Researcher: The target is mannose-6-phosphate isomerase: MALETRQNRPWGWFEILGAADGYLVKRLCIHAGQRISLQRHNHRDEHWLVVAGQGELECDGQVIVAGPGTSLAVPRRAVHRISAGASDLILVEVQLGAPLSETDIERLADDYGRSIP

The starting nanobody is: QVQLVESGGGLVQAGGSLRLSCAASGRTSSINAMGWFRQAPGKEREFVAAILLSTGFTYYADSVKGRFTISRDNAKNTVYLQMNSLKPEDTAVYYCAANTRIGGILKESSSYDYWGQGTQVTVSS

Co-folded model of the target and the binder:
Amino acid sequence: MALETRQNRPWGWFEILGAADGYLVKRLCIHAGQRISLQRHNHRDEHWLVVAGQGELECDGQVIVAGPGTSLAVPRRAVHRISAGASDLILVEVQLGAPLSETDIERLADDYGRSIP
Amino acid sequence: QVQLVESGGGLVQAGGSLRLSCAASGRTSSINAMGWFRQAPGKEREFVAAILLSTGFTYYADSVKGRFTISRDNAKNTVYLQMNSLKPEDTAVYYCAANTRIGGILKESSSYDYWGQGTQVTVSS
């Protein structure tokens, strides 16, 4: 049985660890020196907990220098980004909301040339 | 344990440019980020720019975005602030700062453990 449903991205990967009505849990790996798009979502809050590596967590223009144990809550519509430092950054993200969809994303800046409105 | 020395300040006409330098020495391997703050007379110290030494990622205050550029040398021991299109409101003492702590907010002065003595920038109209 597959224990994870890993999805690759230019910055690394994520995998869904669990989901039920109103929530979804992901593990993300952001490869060293990479970062996700600067983005926001309309229909979910996110809660982040760094479990390995060092990097930065950004929400609404505030940037936190992060390592294992650093956490941050991201309200819906907050502009956010996660950046890895010199090593891979691994974190767990809990999404709360409805509907929860991978298409609920507005990218504001992206290192990889994906769509920016 | 970390020493920071700024240079490059001075008097310049509005519209002009200056380049500030900040050299770090001592236990520089502990530095996560270096940044610039500024303080005008009677004002609180405010964030200008920061750079993450491991990646080169940069962050700016809105008031300077597009006009100022923070950068680093290859050894990551010196950072620079290129200030273009200077305005009288940019007049301040500019301080270099270094962050060595996890959990700090990069744009908050309280998150920086080490500070230079400052360099005066005066922009005349």

Modeller: Every structure and outcome here is a model's prediction, with nothing measured.

Researcher: What do Y59L in the binder's CDR2 and I102K in its CDR3 do?

Modeller: They make binding far less likely, by the model. Y59 rests against target V63, and I102 against target Q54, V65 and A66; the variant has no reliable placement. Losing the ring or bringing a charge to that largely nonpolar patch could each be responsible.

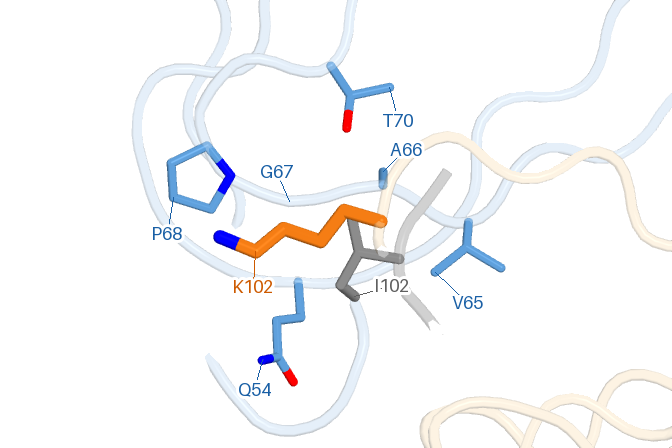
I102K beside target Q54, V65 and A66, with the old side chain gray, the new one orange and target residues blue. The close-ups each come from a single predicted structure, whose polar contacts are dashed; only those that persist from model to model count as bonds in the text.

Researcher: And T55P with F57M, both in CDR2?

Modeller: This pair is also predicted to be much less likely to bind. T55 lies against target G85, and F57 covers target G33, R35 and S83. The new contacts are uncertain, but proline may distort the loop, and methionine lacks the flat aromatic face.

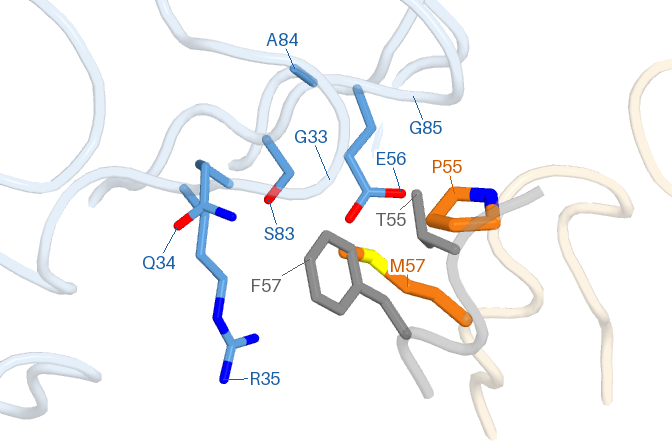
T55P and F57M near target G33, R35, S83 and G85.

Researcher: What about N99D and G103N in CDR3?

Modeller: The predicted chance of binding falls. N99 only grazes target V65, whereas G103 hydrogen-bonds to it, backbone to backbone. With no dependable structure for the variant, I can only suggest that asparagine disturbs that geometry or that aspartate's charge is unwelcome.

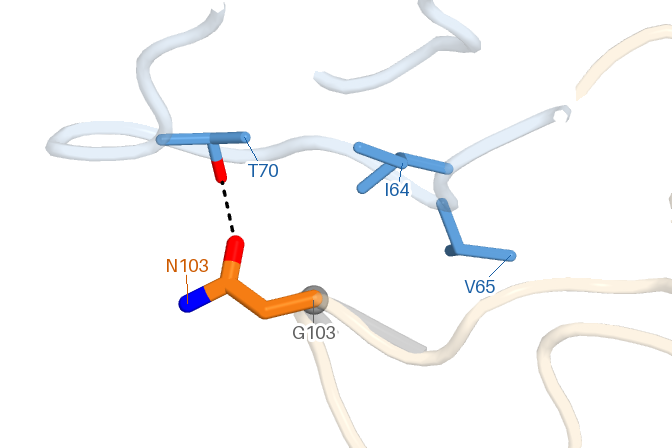
G103N with target I64, V65 and T70.

Researcher: Suppose G103N comes with K107P instead.

Modeller: Then the model finds binding far less likely than for the parent sequence, and cannot settle on an arrangement. K107, in CDR3, hydrogen-bonds to the backbone of target G61. Proline cannot donate a hydrogen bond and restricts the loop, which may compound any disturbance at binder position 103.

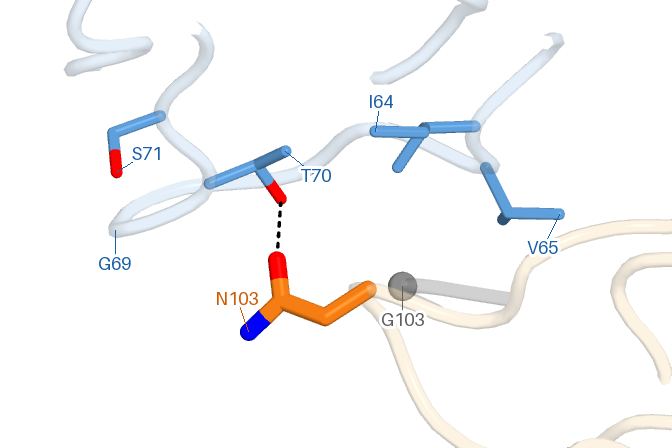
G103N near target I64, V65, T70 and S71.

Researcher: How does G104Y fare alone?

Modeller: It is far less likely to bind, by the model. G104 also bonds to the backbone of target V65. The tyrosine's contacts are unknown, but this stretch of CDR3 may need a backbone shape that glycine adopts most easily.

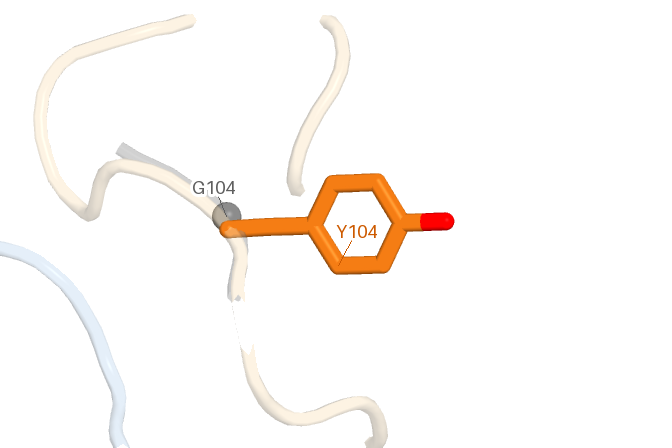
G104Y, with no target residue close enough to be drawn.

Researcher: And G104F together with T55L?

Modeller: Again the modelled likelihood of binding drops steeply. Neither T55's contact with target G85 nor G104's bond to target V65 can be traced with confidence in the variant. The result fits an intolerance of rings at binder position 104, though leucine may contribute.

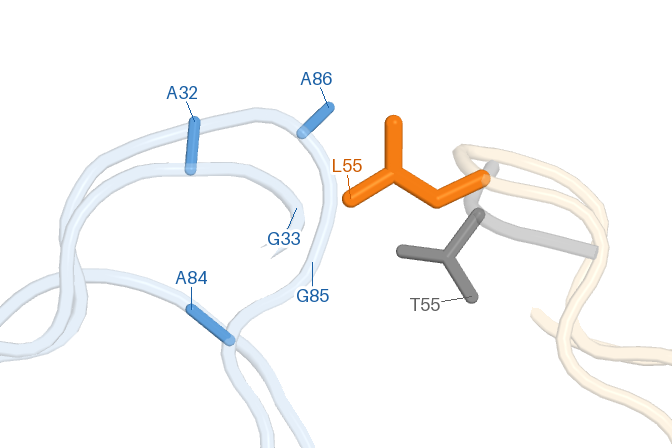
T55L beside target A84, G85 and A86.

Researcher: What happens with N99I and I105R in CDR3?

Modeller: Binding is predicted to be about as likely as before, so the parent sequence stays. I99 sits more fully against target V65 than asparagine does, and R105 leans on target I64 where isoleucine meets target Q62. Binder Y59 gains packing and a hydrogen bond with target E56, and binder I102 reaches target G67. The contacts don't explain why these gains bring no benefit.

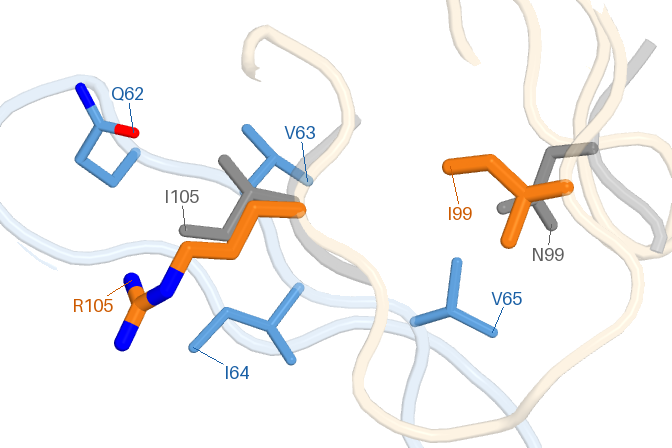
N99I and I105R along target Q62, V63, I64 and V65.

Researcher: What of F57Y with K107L?

Modeller: By the model, that design is much less likely to bind, and its position on the target is unresolved. Tyrosine adds a hydroxyl to the ring lying on target G33, R35 and S83, while leucine's side chain cannot hydrogen-bond to target G61 as lysine's can. This step cannot separate the two effects.

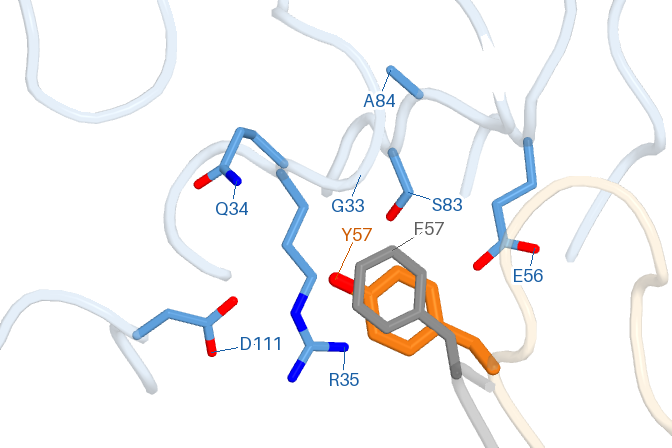
F57Y among target G33, R35 and S83.

Researcher: And the single replacement S54Q in CDR2?

Modeller: It makes binding more likely in the prediction, and this becomes the parent sequence. Serine only brushes target G85 and A86, while glutamine settles against A86. Its longer reach probably accounts for the gain, even though binder N32 loses contact with target V65.

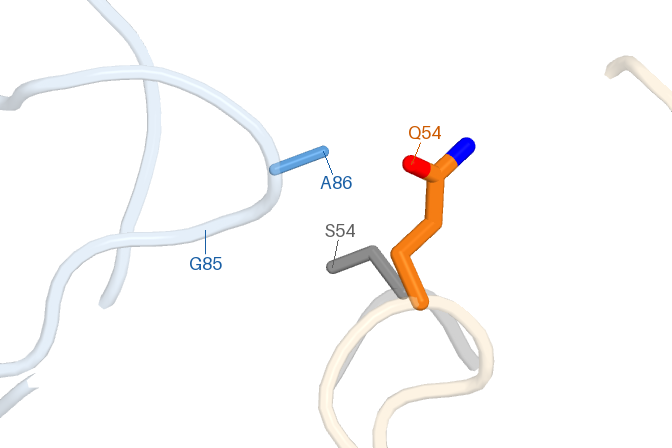
S54Q next to target G85 and A86.

Researcher: On that parent sequence, what does L106F do?

Modeller: The model rates it far less likely to bind. L106, in CDR3, both nestles against target V63 and hydrogen-bonds to it through their backbones. No trustworthy complex emerges with phenylalanine. Since it too is hydrophobic, size or shape is the likely problem.

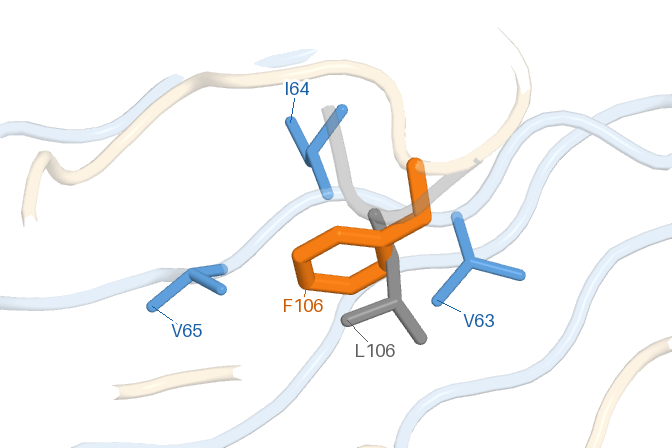
L106F by target V63, I64 and V65.

Researcher: What about L106K, with L52I in CDR2?

Modeller: Predicted binding is far less likely here too. L52 lies against target E56 and L106 against target V63, but their replacements cannot be placed reliably. Lysine would put a charge beside valine, and isoleucine's branching near the backbone might crowd CDR2.

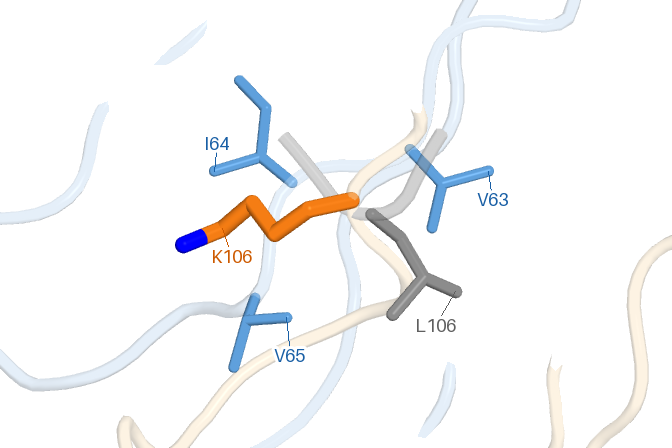
L106K, laid onto the earlier design's pose, with target V63, I64 and V65.

Researcher: How do Y59M and I102E fare?

Modeller: They sharply lower the computed likelihood of binding and leave the interface uncertain. In this parent sequence, Y59 touches target V63 and hydrogen-bonds to target E56, a bond methionine's side chain cannot supply. I102 meets target Q54, V65 and A66. Both charges at binder position 102 now accompany large losses, suggesting a nonpolar preference, though Y59 changes each time too.

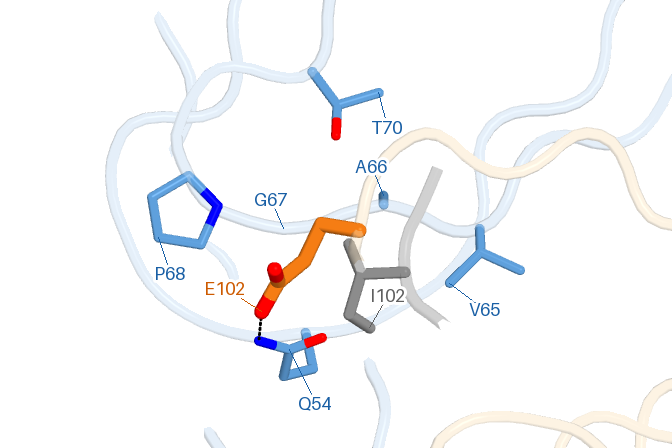
I102E facing target Q54, V65 and A66.

Researcher: And F57L by itself?

Modeller: It is less likely to bind, according to the model. F57 spans target G33, Q34, R35 and S83, whereas leucine contacts target E56 instead. Binder Q54 and T55 trade their packing for hydrogen bonds to the target's A86 backbone and E56, respectively. Binder N32 regains target V65, and binder I102 loses target Q54. The new contacts apparently don't make up for the ring's broad coverage.

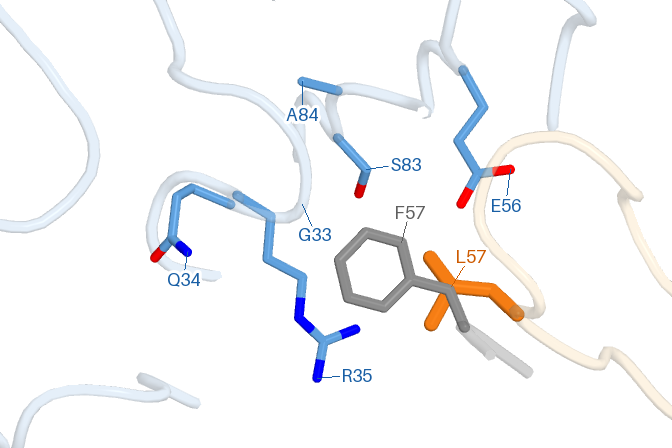
F57L with target G33, R35, E56 and S83.

Researcher: What does F57Y do when paired with T55S?

Modeller: The model makes this design more likely to bind, and both replacements enter the parent sequence. Y57 keeps a ring against target R35 and S83 and adds a hydrogen bond to the backbone of target G33. S55 bonds to target E56 in place of threonine's contact with target G85. Binder Q54 now touches that glycine and hydrogen-bonds to the target's own Q54, while binder N32 returns to target V65.

So tyrosine can be accommodated. Its earlier loss may reflect K107L, or the different neighbours at binder positions 54 and 55.

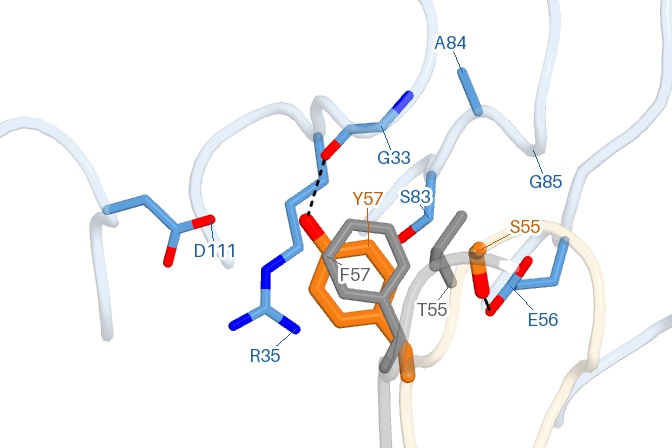
T55S and F57Y near target G33, R35, E56 and S83.

Researcher: And N32L in CDR1 with L52G?

Modeller: Binding becomes more likely, by the model, and both are kept. L32 meets target V65 as asparagine does, but is a better chemical match for valine. G52 gives up most of leucine's contact with target E56, perhaps leaving room around that acidic group. Binder Y57 gains packing against target G33, and binder L106 against target V65. Neither replacement can be credited alone.

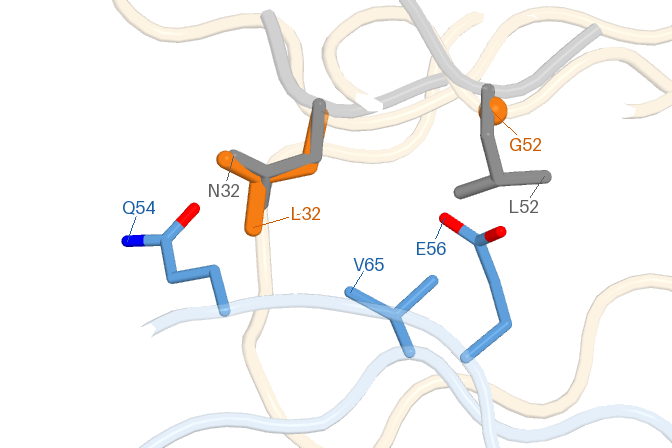
N32L and L52G with target Q54, E56 and V65.

Researcher: Which design is best overall?

Modeller: The one carrying N32L, L52G, S54Q, T55S and F57Y. It is predicted to be far more likely to bind than the start, with a confidently modelled interface: QVQLVESGGGLVQAGGSLRLSCAASGRTSSILAMGWFRQAPGKEREFVAAIGLQSGYTYYADSVKGRFTISRDNAKNTVYLQMNSLKPEDTAVYYCAANTRIGGILKESSSYDYWGQGTQVTVSS

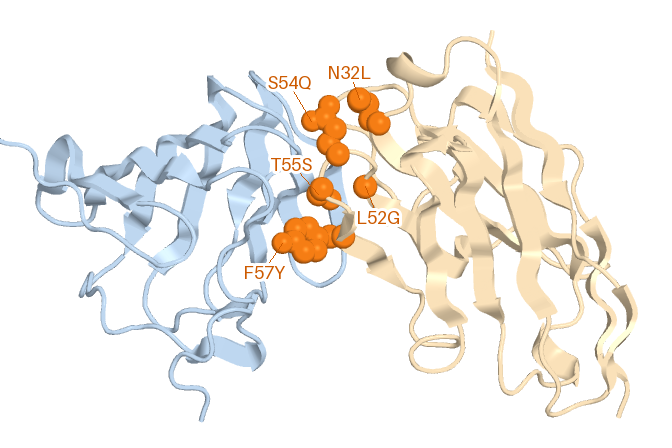
The whole final complex, with the target pale blue, the binder pale orange and side chains that differ from the start as orange spheres.

Researcher: What does this target want from a binder?

Modeller: The predictions favor a CDR3 whose backbone pairs with the target strand at V63 and V65, using binder G103, G104 and L106. Around it, they favor nonpolar L32 against target V65, nonpolar I102 against target Q54, A66 and G67, and K107 bonding to the backbone of target G61.

In CDR2, they favor glutamine at 54 to reach target Q54, G85 and A86, and an aromatic ring at 57 across target G33, R35 and S83. Hydroxyl-bearing S55 and Y59 bond to target E56, with a small residue nearby at binder position 52.

The clearest things to avoid, from single replacements in the binder, are tyrosine at 104, phenylalanine at 106 and leucine at 57. Paired replacements argue less directly against charges at 102 or 106, asparagine at 103, proline at 55, and giving up Y59 or K107.